Researcher: The target is a GntR family transcriptional regulator from Peptococcus.

Target sequence: MILIDQRSRVPIYEQIQENFEMLVLTGALKRDEQLPGVRTLAKELAINPNTIAKAYQLMEVAGIIYSLPGRGSFIALTADELRQRHRPQALQKFREVTFHLKEVGVAETEARAEVSRIYASPSEGRDKNDSRSESDEKI

Starting minibinder: SFEEFKEAFEKYENLLKKKKFPDSVKKRFNSFYLLYLILKFRAKKNGEDDDEDEERLRRLFREFQRFVKLLQ

Predicted structure:
């Protein structure tokens, strides 16, 4: 059922971990919420149980989940806690991309306009906003 | 319902397998399915009468429908 790209350079267990982290970051999963057991999730995803077990083990080592023997695995962090963990990495990626924009000649005013568009977007649906201005007149 | 949602996943899983889509689209689909499985697991443990779980499932379904509409 899950769409794993075998050609991806990202290992399958890491793809699973990233999906769990995204659900926590967005608030879709909350702290202390119980996760399905390794065997159950592996069956539903049609993925090797060892791969699910590795994903859970790595998340536990990273402090994203915790396990209670005989009880299962649970989300260890709130969305805010996980966001704070990811914030330095996200800002570093932004600096790297911004430096590249500068290298390819994007003016500061243009870069600031793009940031402003992103932050000005409402949190509601985006059905119209695939159409960035440069794409409206097109083809 | 969980059954209706599962049928929708199967329909669009087949579409995503037949067409070439960016990894970001596949990743987003996987996130929907993972949350669906978690909510299904919770419903089994807590019973299907939990209003919070039902609301979460409805929201997930609406967001999934918006997502698949953008794939067309």
């Amino acid at each position: 059922m899950i769409l794993i790209d075998q050609r991806s350079r990202v290992p399958i267990y890491e793809q699973i971990q990233e999906n769990f982290e995204m659900l926590v970051l967005t608030g879709a999963l909350k702290r202390d919420e119980q996760l399905p057991g390794v065997r159950t999730l592996a069956k539903e995803l049609a993925i090797n149980p060892n791969t699910i077990a590795k994903a859970y083990q790595l998340m536990e080592v990273a402090g994203i989940i915790y396990s209670l023997p005989g009880r299962g695995s649970f989300i260890a962090l709130t969305a805010d806690e996980l966001r704070q963990r990811h914030r330095p990495q996200a800002l570093q990626k932004f600096r790297e991309v911004t430096f590249h924009l500068k290298e390819v000649g994007v003016a500061e005013t243009e870069a600031r306009a793009e940031v402003s568009r992103i932050y000005a977007s409402p949190s509601e649906g985006r059905d119209k906003n695939d159409s960035r201005s440069e794409s409206d007149e097109k083809i | 319902s969980f059954e209706e949602f599962k049928e929708a996943f199967e329909k669009y899983e087949n579409l995503l397998k037949k067409k070439k889509f960016p990894d970001s689209v596949k990743k987003r689909f996987n996130s929907f399915y993972l949350l669906y499985l978690i909510l299904k697991f919770r419903a089994k443990k807590n019973g299907e009468d939990d209003d919070e779980d039902e609301e979460r499932l409805r929201r997930l379904f609406r967001e999934f429908q918006r997502f698949v509409k953008l794939l067309q």

Modeller: All structures and binding changes here are a model's predictions, not experimental observations.

Researcher: What do E13D and Y33F do, in the binder's first and second helices?

Modeller: The variant ranks about level with the start. Glu13 hydrogen-bonds to the backbone of target Met1, whereas the shorter Asp only grazes Ile2. As the pose shifts, Phe33 keeps the tyrosine's contact with target Leu45 and trades Met1 for Ile2. Neither change is kept.

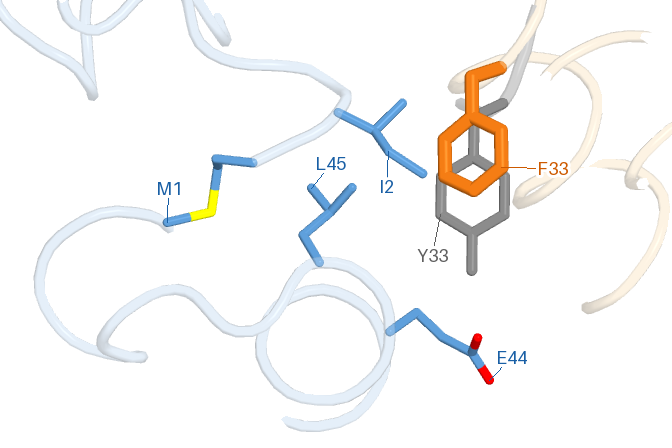
Y33F near target Met1, Ile2, Glu44 and Leu45, with the old side chain gray, the new one orange and target residues blue. Here and below, any dashes link polar atoms that lie close in one sampled model; only those that persist from model to model count as bonds in the text.

Researcher: And K20G, in the loop between those helices?

Modeller: Computed binding hardly moves. Neither Lys nor Gly has a lasting contact with the target, so the start remains the running best.

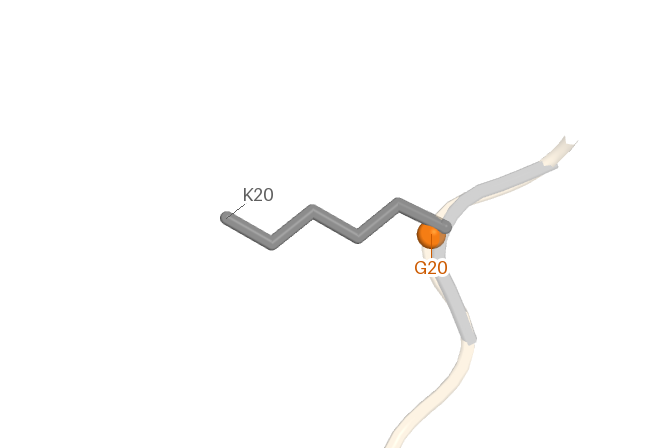
K20G, with the old binder laid onto the new pose and no target residue close enough to draw.

Researcher: What about L34K with F41L, both in helix 2?

Modeller: The pair is predicted to diminish binding sharply and is dropped. Leu34 sits against target Asn19, Phe20, Leu23 and Leu41, and Phe41 against Gln34, Leu35 and Pro36. The variant has no reliable placement. Burying a charge in a largely hydrophobic patch is a plausible cause, though losing the ring could contribute.

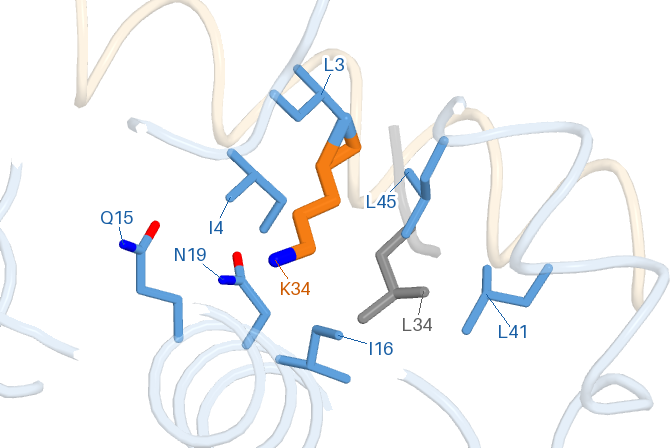
L34K with target Leu3, Ile4, Gln15, Ile16, Asn19, Leu41 and Leu45.

Researcher: How do K17Y in helix 1 and S31L in helix 2 fare?

Modeller: They rank about the same and are not kept. Position 17 moves from target Leu3 to Ile2. Ser31's backbone hydrogen bond to target Asn19 gives way to leucine packing against Asn19, Met22 and Leu23, with no net benefit.

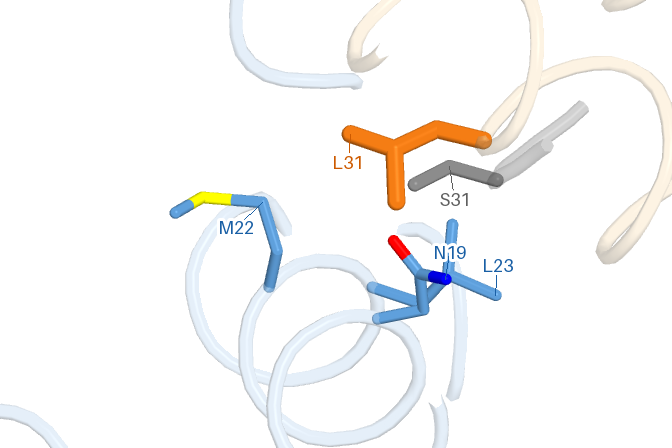
S31L beside target Asn19, Met22 and Leu23.

Researcher: And S31G, with L16F in helix 1?

Modeller: Computed binding holds steady, so the start stays. Phe16 rests on target Leu3 as the leucine does. Gly31, lacking a side chain, only brushes target Asn19 and Leu23, suggesting that this design depends little on the serine.

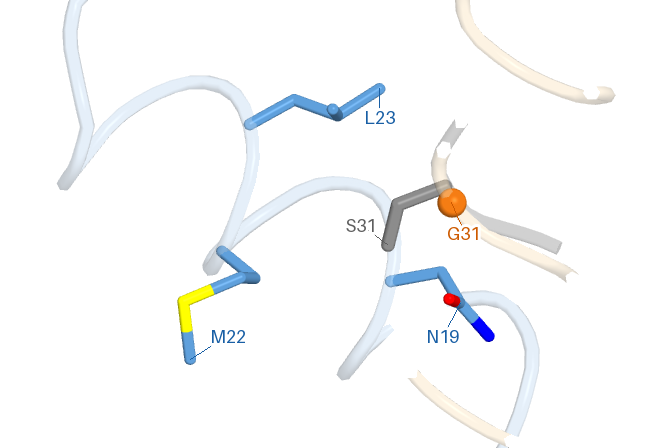
S31G beside target Asn19, Met22 and Leu23.

Researcher: What does E13M do alone?

Modeller: It leaves the ranking essentially unchanged and is set aside. Methionine gives up the hydrogen bond to target Met1 and lies against Met1 and Ile2, apparently an even trade of polar for nonpolar contact.

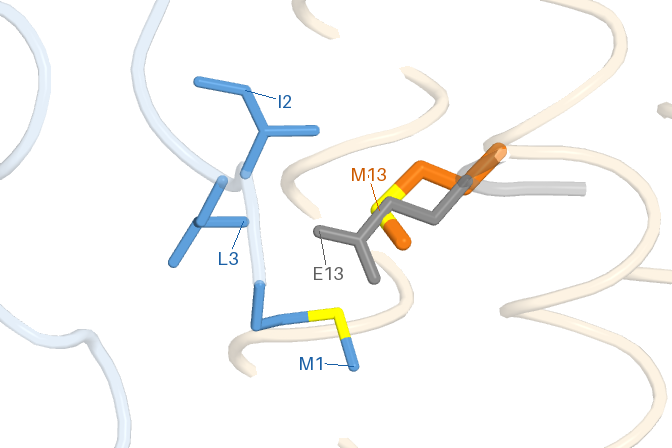
E13M near target Met1, Ile2 and Leu3.

Researcher: And E13S with L37V in helix 2?

Modeller: This variant is predicted to boost binding and becomes the running best. Ser13 loses the hydrogen bond and only skims target Met1 and Leu3. Val37 keeps the leucine's contact with target Glu44 but loses Leu45. Binder Lys26 gains a salt bridge to target Asp5, while Lys27 loses one to Glu18. These contacts don't explain the gain, and neither change can be credited alone.

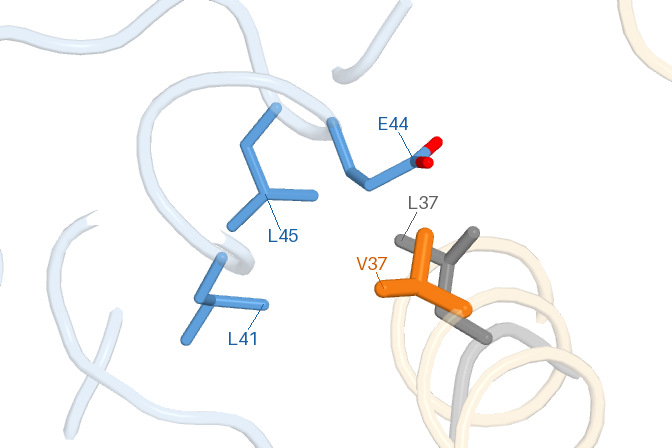
L37V beside target Leu41, Glu44 and Leu45.

Researcher: What follows from I38A and K40H, in helix 2?

Modeller: Computed binding goes down steeply, and both are discarded. Ile38 fits against target Phe20, Leu29 and Pro36, but alanine reaches only Pro36. The mostly neutral His40 loses the lysine's salt bridge to target Glu44, and the pose shifts. An underfilled hydrophobic patch, the lost charge pair or both could be responsible.

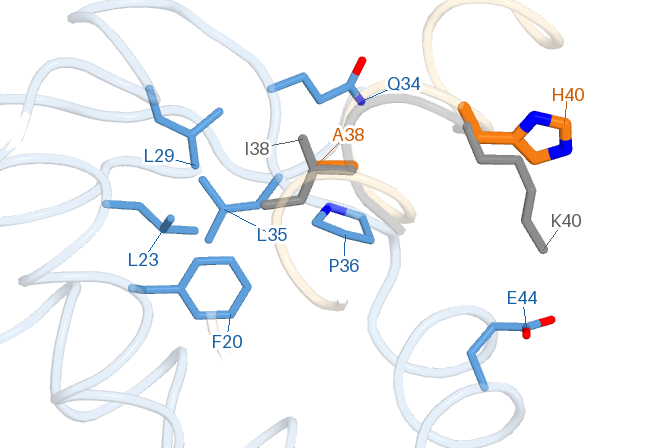
I38A and K40H with target Phe20, Leu23, Leu29, Gln34, Leu35, Pro36 and Glu44.

Researcher: How about L60Y, in helix 3?

Modeller: It ranks higher and joins E13S and L37V in the running best. Leu60 has no stable contact, whereas tyrosine reaches target Leu23, Thr26 and Ala28. The larger ring probably helps by extending the hydrophobic surface that binder Leu35 already covers. Binder Ser31 also now hydrogen-bonds to target Asn19 through its side chain, and Lys27 regains Glu18 as Lys26 loses Asp5.

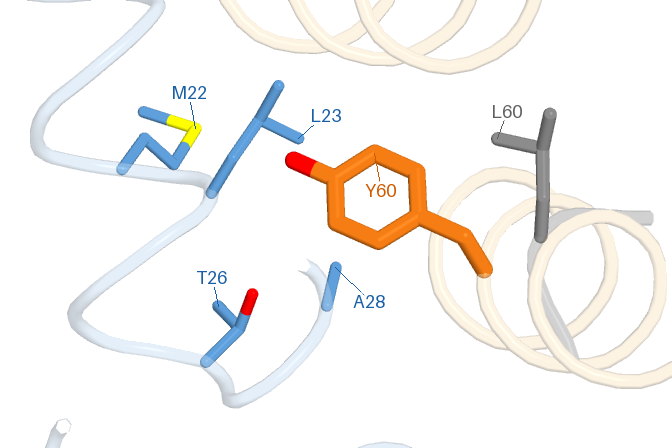
L60Y near target Met22, Leu23, Thr26 and Ala28, with the old binder laid onto the new pose.

Researcher: What do K17I and F41H do to that design?

Modeller: Predicted binding is much the same, and neither is adopted. Ile17 loses touch with target Leu3. His41 stays on target Pro36, trading Gln34 and Leu35 for Thr40, and binder Lys45 loses its hydrogen bond to Gln34. A more polar ring seems acceptable here.

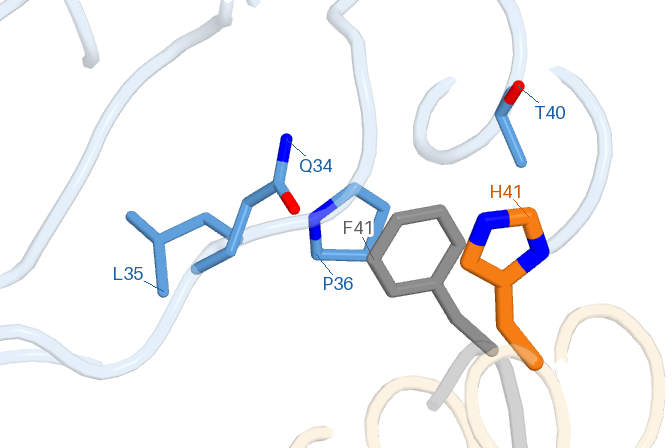
F41H with target Gln34, Leu35, Pro36 and Thr40.

Researcher: And F41R, with R59Y in helix 3?

Modeller: That variant ranks far lower and is dropped. Arg41 leaves the phenylalanine's site for target Thr40, Tyr59 loses the arginine's contact with target Glu124, and the pose shifts. Position 41 may need a ring against Pro36, but the loss at 59 could matter too.

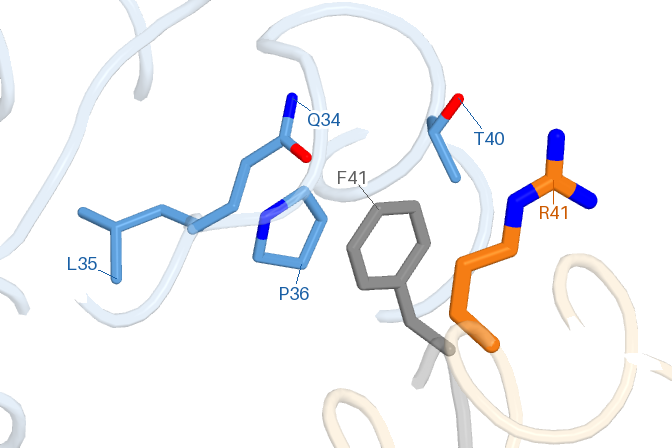
F41R with target Gln34, Leu35, Pro36 and Thr40.

Researcher: What about F29L in helix 2 and K69Q in helix 3?

Modeller: They make little difference to computed binding and are not retained. Leu29 lacks the phenylalanine's contact with target Leu3, and Gln69 loses a glancing approach to target Lys138. Neither contact looks essential.

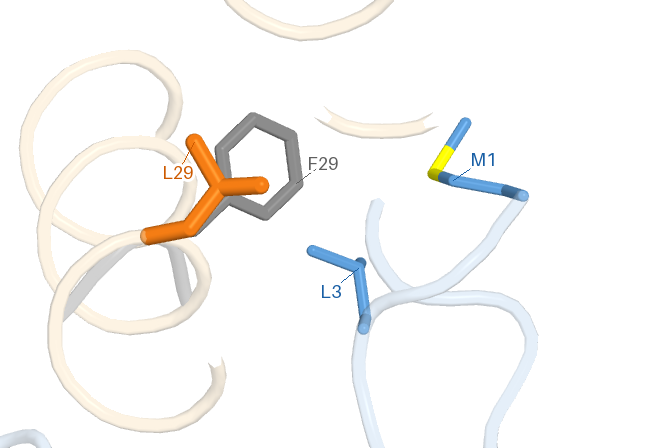
F29L near target Met1 and Leu3.

Researcher: And K17R, with Q65R in helix 3?

Modeller: The variant ranks alongside the running best, which stays. Arg17 lies on target Leu3 like the lysine. Position 65 only skims the target's tail, at Glu137 and Ile139 before and Ser135 and Asp136 after. Binder Arg62 and Arg66 lose their salt bridges to target Glu124 at no apparent net cost.

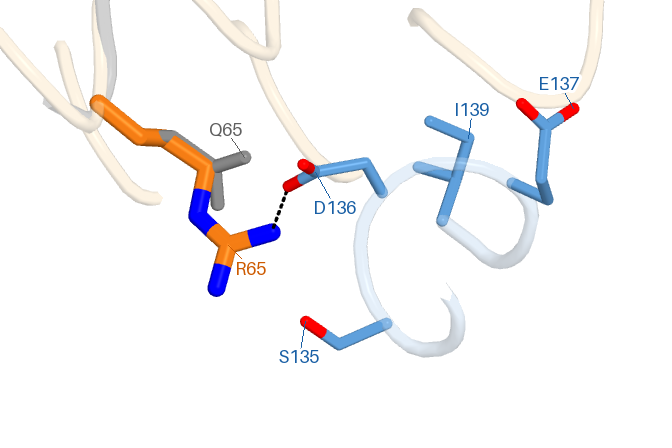
Q65R near target Ser135, Asp136, Glu137 and Ile139.

Researcher: How does S31V fare by itself?

Modeller: It is predicted to diminish binding greatly and is rejected. Valine packs against target Asn19, Met22 and Leu23 but loses the serine's hydrogen bond to Asn19. Binder Arg28 also loses target Met22, and Leu34 loses Leu41. Leucine and glycine are tolerated in the earlier paired variants, so the missing hydroxyl is an incomplete explanation. Valine's branch next to the backbone may fit poorly, particularly with Tyr60 now present.

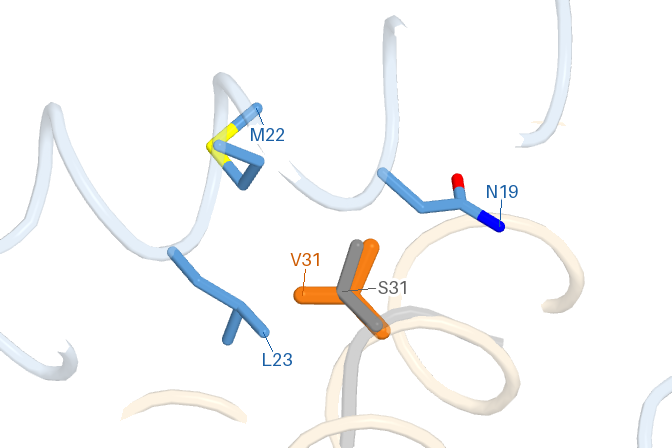
S31V beside target Asn19, Met22 and Leu23.

Researcher: What happens with L35I in helix 2 and R59H?

Modeller: Computed binding goes down a long way, so neither is kept. Ile35 meets target Leu23, Ala28 and Leu29 just as leucine does, but His59 loses target Glu124. The pose shifts, and binder Leu34 parts from target Leu41. Isoleucine's different branching or the missing arginine could be the cause.

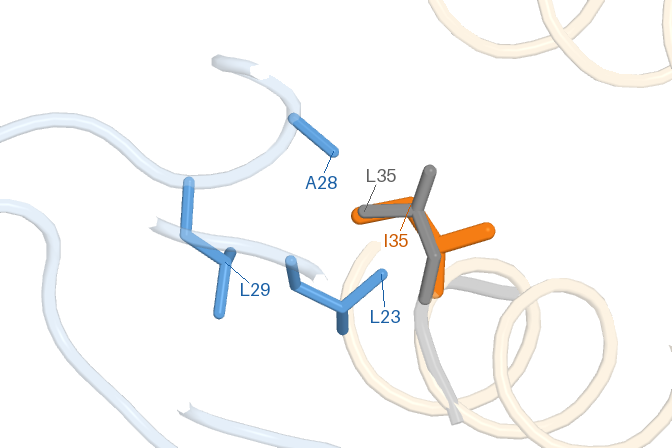
L35I against target Leu23, Ala28 and Leu29.

Researcher: And V37A?

Modeller: It ranks about even, and valine stays. Alanine still touches target Glu44, and binder Lys40 now packs there too. Position 37 appears to need little bulk.

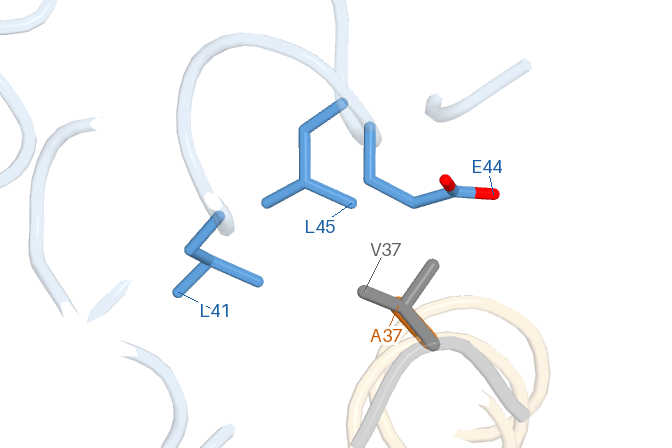
V37A beside target Leu41, Glu44 and Leu45.

Researcher: What about L34I with Q65Y?

Modeller: Predicted binding is largely unaffected, and the running best stands. Ile34 keeps target Asn19, Phe20 and Leu23, exchanging Leu41 for Ile2 and Leu45. Tyr65 rests on target Glu137, which glutamine only grazes. Set beside the lysine variant, this suggests that hydrophobic character matters more than exact shape at 34.

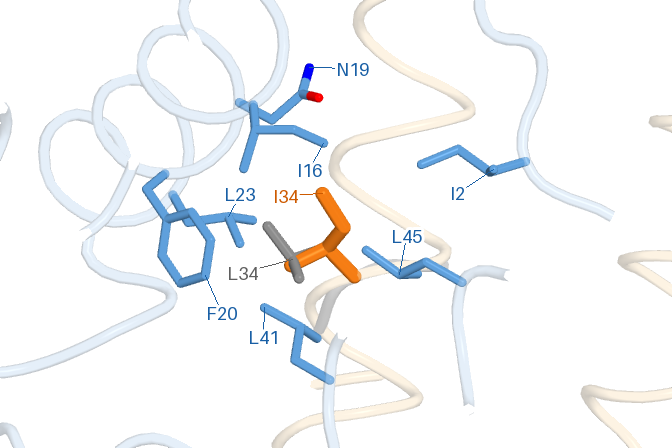
L34I among target Ile2, Ile16, Asn19, Phe20, Leu23, Leu41 and Leu45.

Researcher: What does reversing a charge in helix 3 with E63K do?

Modeller: Computed binding stays about where it is, and the change is left out. Glu63 hydrogen-bonds to the backbone of target Glu124, while lysine only brushes Thr26, Ser123 and Asp127. Binder Arg62 and Arg66 again lose Glu124, so these polar links seem dispensable.

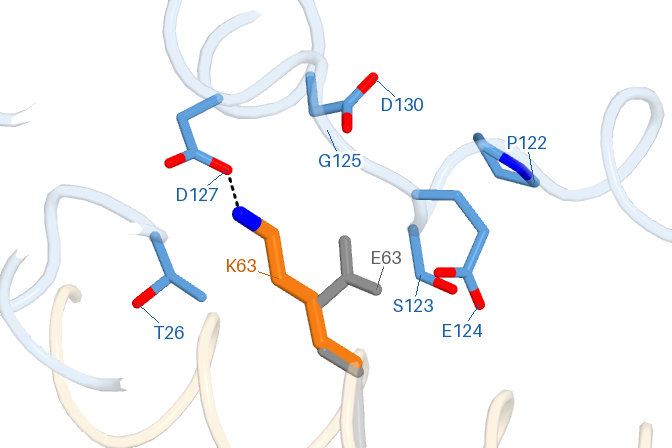
E63K near target Thr26, Pro122, Ser123, Glu124, Gly125, Asp127 and Asp130.

Researcher: And F29S with R59K?

Modeller: The variant ranks lower and is not kept. Ser29 loses target Leu3, and Lys59 loses target Glu124 despite keeping the positive charge. The Leu3 contact also disappears harmlessly with F29L, while every variant replacing Arg59 ranks lower. That points toward the arginine, though it is never changed alone and serine could also weaken helix 2.

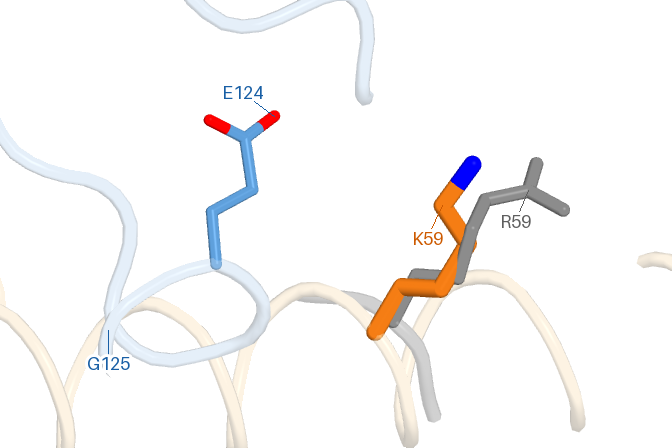
R59K near target Glu124 and Gly125.

Researcher: Which design is best overall?

Modeller: The one carrying E13S, L37V and L60Y. It ranks far higher than the start, and its interface is predicted with confidence.

Final minibinder: SFEEFKEAFEKYSNLLKKKKFPDSVKKRFNSFYLLYVILKFRAKKNGEDDDEDEERLRRYFREFQRFVKLLQ

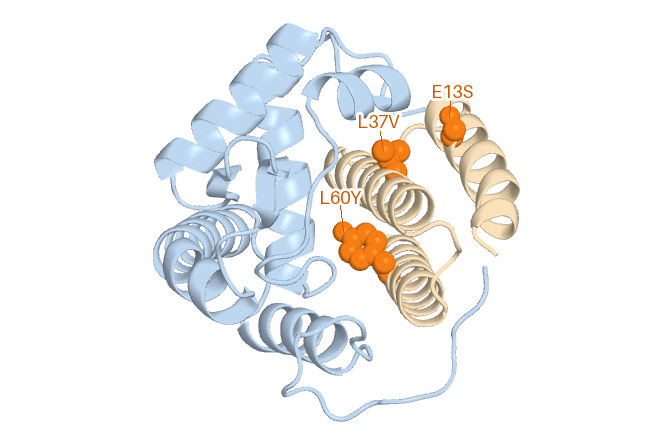
The final complex, with the target pale blue, the binder pale orange and side chains that differ from the start as orange spheres.

Researcher: What does this target want from a binder?

Modeller: The predictions favor a hydrophobic face on helix 2, with Leu or Ile at 34, Leu35 and Ile38 covering the patch around target Phe20, Leu23 and Leu29. A ring at 41, Phe or His, suits target Pro36. The clearest single gain is Tyr60, reaching from helix 3 to target Leu23, Thr26 and Ala28.

Around that core, they favor Ser31 by target Asn19, a small residue at 37, Lys40 by target Glu44 and Arg59 by Glu124. Binder positions 17, 20, 63, 65 and 69 look more forgiving.

The clearest thing to avoid is valine at 31. Charge at 34 or 41, Ile at 35, Ala at 38 and replacing Lys40 or Arg59 also look risky, although that evidence comes from paired changes.